The surface that the binder covers on ubiquitinyl hydrolase 1 from Panagrolaimidae spans helices, neighbouring strands and the loops around them. The binder is a minibinder of 68 residues, built mainly from two helices.

Target sequence, possibly one domain of the protein: MSSSRIPECNLYHEKQEKQMCLLHAINNLLQKRVFNKEDLDKICLMLNDKYWFNPHRSMLGLGNYDVNVLMTALLEQNLSVTWFDNRLRADSIVTNKIVGYIFNTQASLLWYYLTKGRHWFAVLKTSDGKYYNLDSKLPRPKLIEDFHDFVNDHLDKGNELLLVTKPEDADSCIIKRNSK

Starting binder: MRSERFEELRVAMRALRDFFAQYREFFRKFRDDDGDDEDFEEFQREYRRAQEELQAALRRQRARRRRA

Modelled complex:
């Protein structure tokens, strides 16, 4: 399944209303409500060695768990996740093999102290070849006018990019150009 | 103590979690210098293997639920 097959007019978008950017990034990438808060809480509990399983407790704000929860949820959907080498540029991405993009804005507080915190969002390529920012903080999907600049700007800021693919495409979704 | 059904899945999830913790440190290292691309590719392959193990565990867990 490839996000490039989804027309812009059919883009699913969850707008953030409860500080659950990880949940929304996952569902926005998957283009439907696959997971709810309780589903993610179960994954968090499976990752914890202590038996503090308590259905009345919330897992909100568990920053160090969010990447592991994201990856587990996507693996449950038979999707593979590849960390992008931030020394590379956007032109190294084999875009026709990408189901979707996940960005994590973890810029150092020293660089963006007053403007940014940790945040997750999804980007999808639609069937017309355009890229849309599905960030749940946005009121609706936002067109990305220059995807390569968008990616490279995030990499330059120290943000993380995860490439989501079908398992068979994971080892070939990045172009290897240079040999030293 | 946990049931055997949960324990297999927990072991696979924890292996990926532990690998992921190492990955951020490894990735930071290659961001700050011209590290060997082959070492990075080796790390990616090991990471891929851990993902495949978790996927397999998830498939087995789903099969057990349907049977039970």
């Amino acid at each position: 399944m490839s996000s490039s097959r989804i027309p812009e007019c059919n883009l699913y978008h969850e707008k953030q209303e409860k500080q659950m950017c990880l949940l929304h990034a996952i569902n926005n990438l998957l283009q439907k409500r696959v997971f709810n808060k309780e589903d993610l809480d179960k994954i968090c509990l499976m990752l914890n060695d202590k038996y503090w399983f308590n259905p009345h407790r919330s897992m909100l704000g568990l920053g160090n768990y969010d990447v592991n929860v994201l990856m587990t949820a996507l693996l449950e959907q038979n999707l593979s996740v590849t960390w992008f080498d931030n020394r590379l540029r956007a032109d190294s991405i084999v875009t026709n093999k990408i189901v979707g993009y996940i960005f994590n804005t973890q810029a150092s507080l020293l660089w963006y102290y007053l403007t940014k915190g940790r945040h997750w969002f999804a980007v999808l390529k639609t069937s017309d070849g355009k890229y849309y920012n599905l960030d749940s903080k946005l009121p609706r999907p936002k067109l990305i006018e220059d995807f390569h600049d968008f990616v490279n700007d995030h990499l330059d800021k120290g943000n993380e990019l995860l490439l989501v693919t079908k398992p068979e495409d994971a080892d070939s979704c990045i172009i290897k150009r240079n040999s030293k | 103590m946990r049931s055997e059904r949960f324990e297999e899945l927990r072991v696979a999830m924890r292996a990926l979690r532990d690998f992921f913790a190492q990955y951020r440190e490894f990735f930071r290292k290659f961001r700050d210098d011209d590290g060997d691309d082959e070492d990075f590719e080796e790390f990616q392959r090991e990471y891929r293997r851990a993902q495949e193990e978790l996927q397999a565990a998830l498939r087995r867990q789903r099969a057990r639920r349907r049977r039970a």

All structures and outcomes here are computed by prediction, and real binding may differ. Mutations are always in the binder, and target residues are marked as such. Each variant is made from, and compared with, the parent, meaning the best design so far. The first parent is the starting binder, which the model cannot place reliably on the target, so its contacts are unknown.

Problem. L9R puts a charge in place of a leucine in the first helix. Is this variant predicted to be a stronger binder?

Solution. No, it is predicted to be weaker. Its placement is also uncertain, so contacts cannot explain the loss.

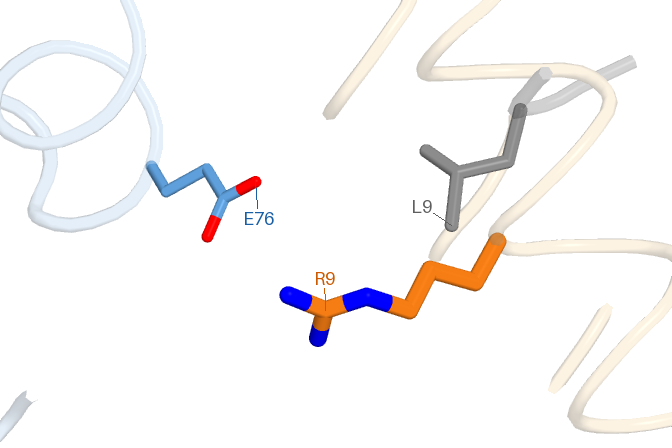
L9R near target E76, with the parent laid onto the variant's pose; close-ups show the old side chain in gray, the new one in orange and target residues in blue. Dashes in these pictures mark polar contacts in a single prediction; the text counts only contacts that most of the models share.

Problem. Y23W enlarges an aromatic side chain in the first helix. Good idea or bad idea for binding?

Solution. Neither, really: predicted binding holds steady. The larger ring still leaves the binder without a settled position, and Y23 stays.

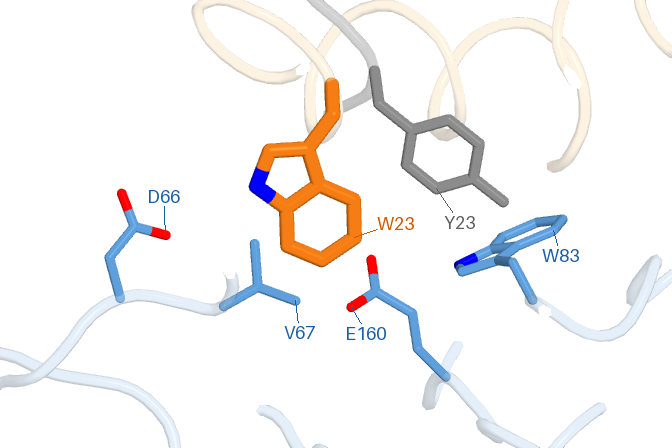
Y23W near target D66, V67, W83 and E160, with the parent laid onto the variant's pose.

Problem. Y23N/F27T/Q55Y removes two rings from the first helix and adds one to the second. What is the net effect on binding?

Solution. A predicted net loss. There is still no trustworthy pose, and the three mutations cannot be judged separately.

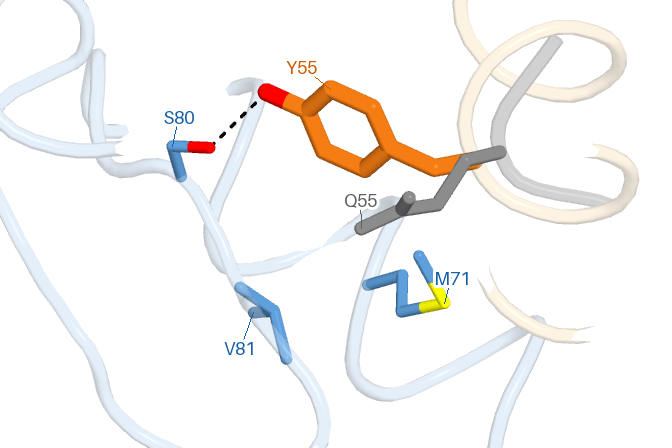
Q55Y near target M71, S80 and V81, with the parent laid onto the variant's pose.

Problem. F20R replaces a hydrophobic ring in the first helix with a long, positive side chain. Is the variant expected to bind more strongly?

Solution. Yes, the prediction is stronger binding, and a credible pose appears. R20 lies against target D66 and forms a salt bridge with it. A flexible, polar side chain may suit this partly polar spot better than phenylalanine. This variant becomes the parent.

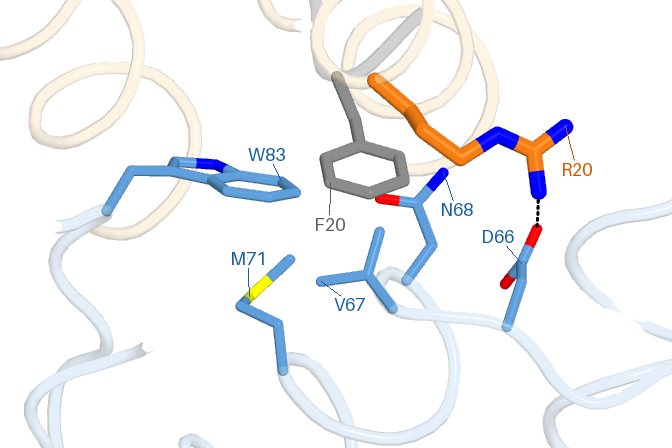
F20R with target D66, V67, N68, M71 and W83.

Problem. F26R makes the same exchange farther along the first helix, where F26 has no consistent contact with the target. Good idea or bad idea?

Solution. A bad idea by prediction: binding drops sharply and the pose becomes unreliable. Interface contacts do not explain this. F26 may help hold the binder's own helices together.

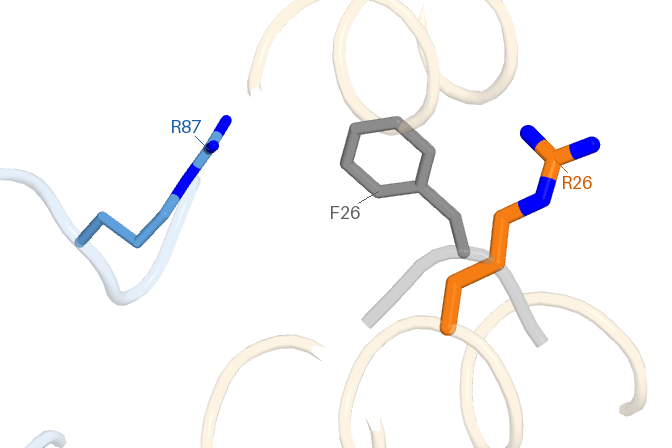
F26R near target R87.

Problem. R20E reverses the charge of the residue that pairs with target D66. What is the net effect on binding?

Solution. A predicted net gain. E20 packs against target V67, although it sits near the like charge of target D66. In the binder's second helix, Y47 gains a hydrogen bond to target W83, while Q55 loses one to target N78. The salt bridge from position 20 is apparently dispensable, and the gain may come from how the whole binder settles. The parent now carries E20.

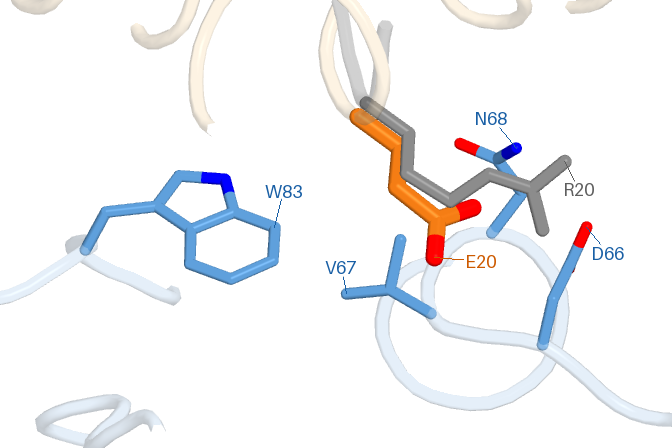
R20E with target D66, V67, N68 and W83.

Problem. Y23H/F40Y/Q51Y changes three interface residues. Y23 rests on target W83 and E160 and hydrogen-bonds to the backbone of target F84. F40 touches target D85. Q51 lies against target M71 and L75, with hydrogen bonds to target S80 and the backbone of target V81. Is the variant a stronger binder?

Solution. No, it is predicted to be far weaker, with no dependable pose. Tyrosine may be too bulky to reproduce the bonds of Q51, but any of the three mutations could be responsible.

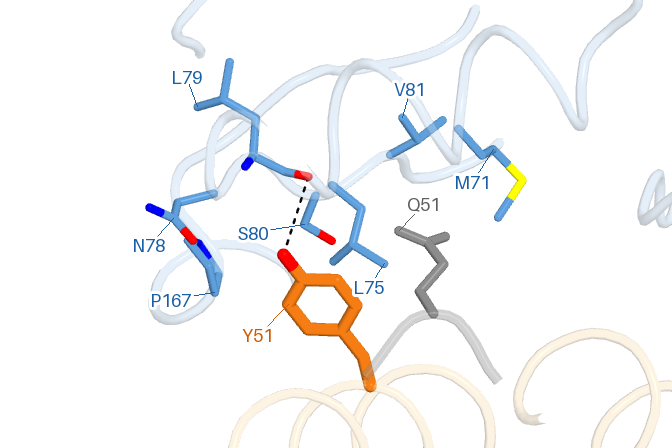
Q51Y with target M71, L75, S80 and V81.

Problem. R59K shortens a positive side chain in the second helix that hydrogen-bonds to target N78. Good idea or bad idea?

Solution. Neither: modelled binding hardly moves. K59 only grazes target N78, which suggests that this bond contributes little. The parent keeps R59.

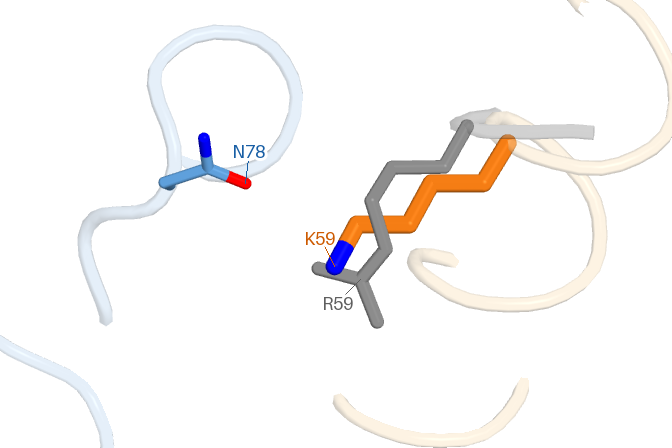
R59K with target N78.

Problem. L9W enlarges the leucine that rests against target M46. What is the net effect on binding?

Solution. A computed net loss. W9 still contacts target M46. Elsewhere, binder R24 meets target R118 and binder Q55 regains its bond to target N78, while binder Y47 loses its bond to target W83. The large ring finds no new partner and may nudge the binder out of its preferred position.

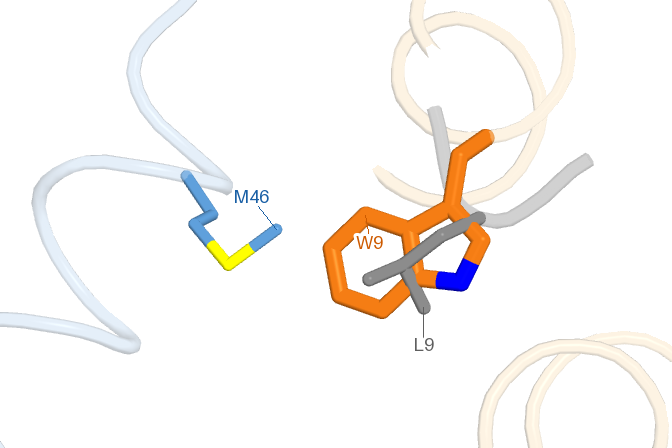
L9W with target M46.

Problem. E20I puts a branched hydrophobic residue where glutamate touches target V67 and lies close to target D66. Is this a stronger binder?

Solution. No, the model expects a weaker one. I20 packs against target V67, N68, M71 and W83, and binder M13 reaches target I43. However, binder Y23 loses its hold on target F84 and E160, and binder F43 leaves target W83. Extra packing at one position seems to cost contacts at others.

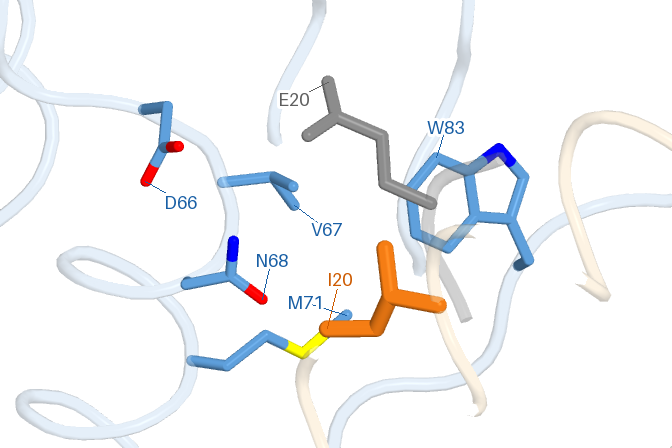
E20I with target D66, V67, N68, M71 and W83.

Problem. R14S/R31A/R48Y replaces three arginines. R14 forms a salt bridge with target D49, and R31 has no lasting target contact. R48, in the second helix, hydrogen-bonds to target S80 and the backbone of target P167, and lies against target P167 and A170. Good idea or bad idea?

Solution. A bad idea in the model: affinity falls steeply and the binder can no longer be placed with confidence. Losing polar contacts from both helices is a plausible cause, though no single mutation can be blamed.

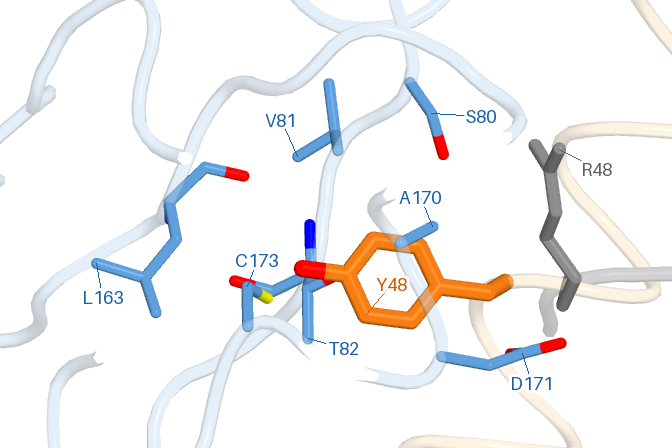
R48Y near target S80, T82, A170 and D171, with the variant laid onto the parent's pose.

Problem. R10Q removes the charge from a first-helix residue that lies against target W52. What is the net effect on binding?

Solution. A net loss is predicted. Q10 instead touches target D49 and hydrogen-bonds to it. Arginine's long, positive side chain can pair well with an aromatic ring, and the new bond probably does not make up for that contact.

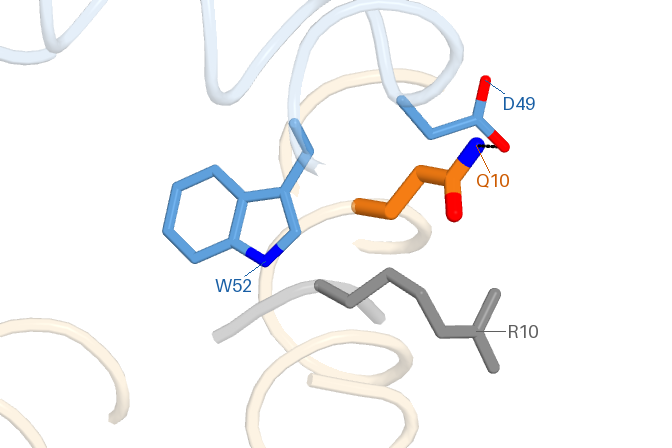
R10Q with target D49 and W52.

Problem. Q51N shortens by one carbon the glutamine that rests on target M71 and L75 and bonds to target S80 and V81. Is the variant a stronger binder?

Solution. No, it is predicted to be much weaker, and the pose becomes uncertain. The amide group is retained, so reach is the likely issue. Glutamine seems long enough to cross the hydrophobic helix face and bond to the target strand, whereas asparagine may fall short.

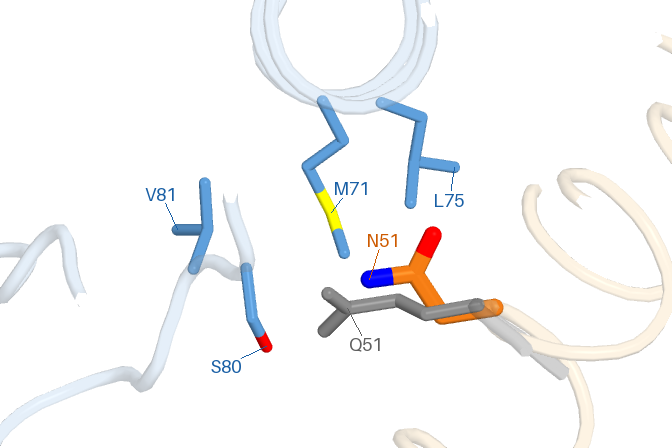
Q51N with target M71, L75, S80 and V81.

Problem. F27L trades the ring touching target N86 for a smaller hydrophobic side chain. Good idea or bad idea?

Solution. Neither, as expected affinity stays about level. L27 contacts target N86 and E160, binder R24 also meets target E160, and binder Y47 loses its hydrogen bond to target W83. An aromatic ring appears optional here, but the parent keeps F27.

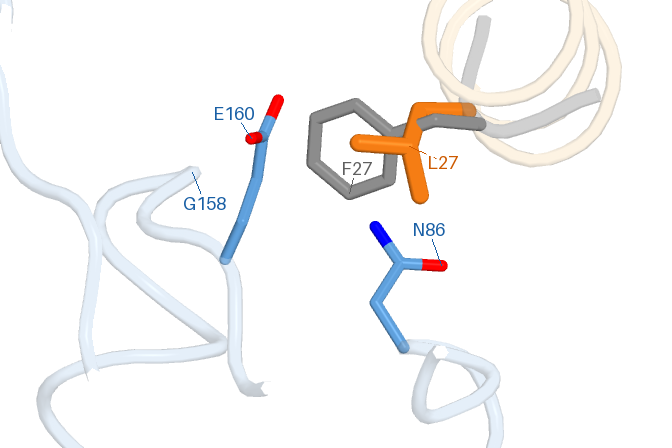
F27L with target N86, G158 and E160.

Problem. F40Q puts a polar residue in place of the second-helix ring that touches target D85. What is the net effect on binding?

Solution. The prediction is a net loss. Q40 still touches target D85, binder R24 gains contact with target E160, and binder R31 bonds to the backbone of target L155. These contacts do not account for the decline. Like F26, F40 may support the binder's fold.

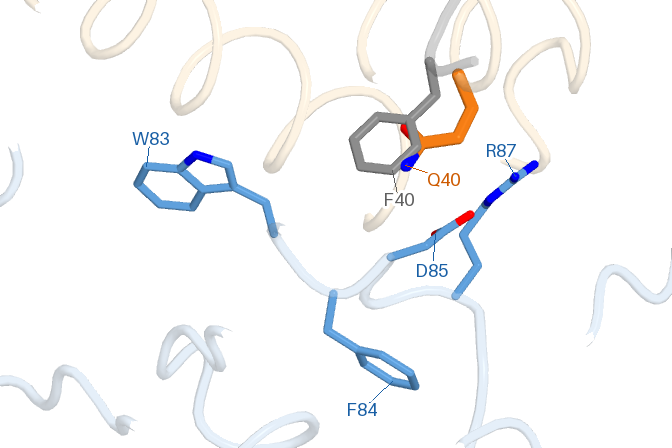
F40Q with target W83, F84, D85 and R87.

Problem. F19K/Y23M/R66A changes two residues with no regular target contact, F19 and R66, along with Y23, which packs on target W83 and E160 and bonds to the backbone of target F84. Is this a stronger binder?

Solution. Yes, it is predicted to be stronger. M23 keeps only the contact with target W83, while K19 and A66 stay off the interface. Binder E20 now touches target N68, bonds to its backbone and is no longer close to target D66. Binder M13 meets target I43, while binder F40 and F43 leave target D85 and W83, respectively. Relief of charge repulsion may help, but the credit belongs to the three mutations together, and all enter the parent.

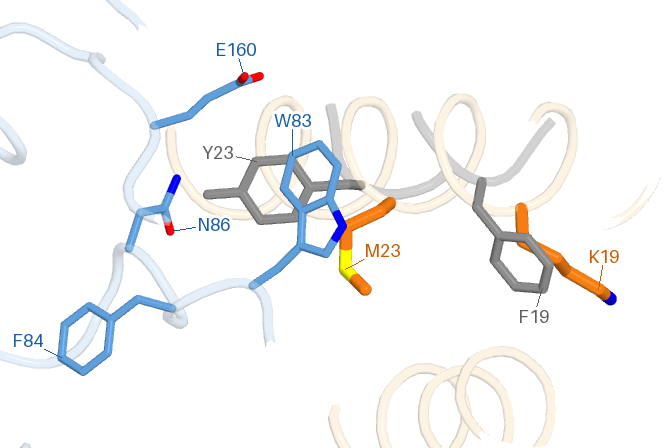
Y23M and F19K with target W83, F84, N86 and E160.

Problem. Y47N shrinks the tyrosine that packs against target W83 and hydrogen-bonds to it. Good idea or bad idea?

Solution. A bad idea, since predicted binding drops. N47 only brushes target V81 and W83. Binder E20 loses its contact with target V67 and its bond to target N68, and binder R24 loses a salt bridge with target D66. New contacts from binder D37, F40 and L54 to target R177, D85 and T72, respectively, seem not to compensate. The ring probably helps seat the binder on target W83, and Y47 stays.

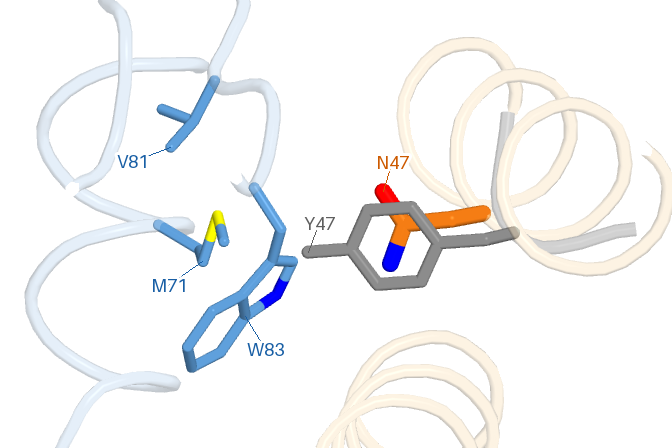
Y47N with target M71, V81 and W83.

The best design overall carries F19K/F20E/Y23M/R66A relative to the start. It has a confidently modelled interface and is predicted to bind far better than the starting binder.

Final binder: MRSERFEELRVAMRALRDKEAQMREFFRKFRDDDGDDEDFEEFQREYRRAQEELQAALRRQRARRARA

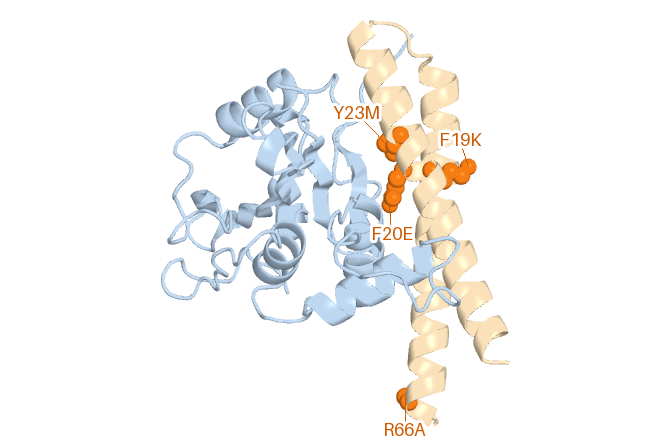
The whole final complex, with the target in pale blue, the binder in pale orange and side chains that differ from the start as orange spheres.

The predictions favor a binder that surrounds target W83 and bonds to the strand leading up to it. On the second helix, that means an aromatic Y47 against target W83 and the full length of Q51, reaching target S80 and V81. On the first, glutamate is the best residue tried at position 20, beside target V67, N68 and M71. Methionine is accommodated at position 23, and either phenylalanine or leucine serves at 27.

Around this centre, the modelled interface uses aliphatic side chains: binder L9 and M13 on the target helix bearing M46, L16 on target M71, and L54 and L58 on target L75. Arginine is preferred to glutamine at position 10. Salt bridges join binder R24 to target D66 and E160, binder D37 to target R87, and binder R48 to target D171, although none of these is tested alone.

The predictions argue against shortening Q51 or Y47, placing arginine or tryptophan at position 9, and using phenylalanine or isoleucine at position 20. They also favor keeping F26 and F40 over the polar replacements tried, even though these rings make little or no contact with the target.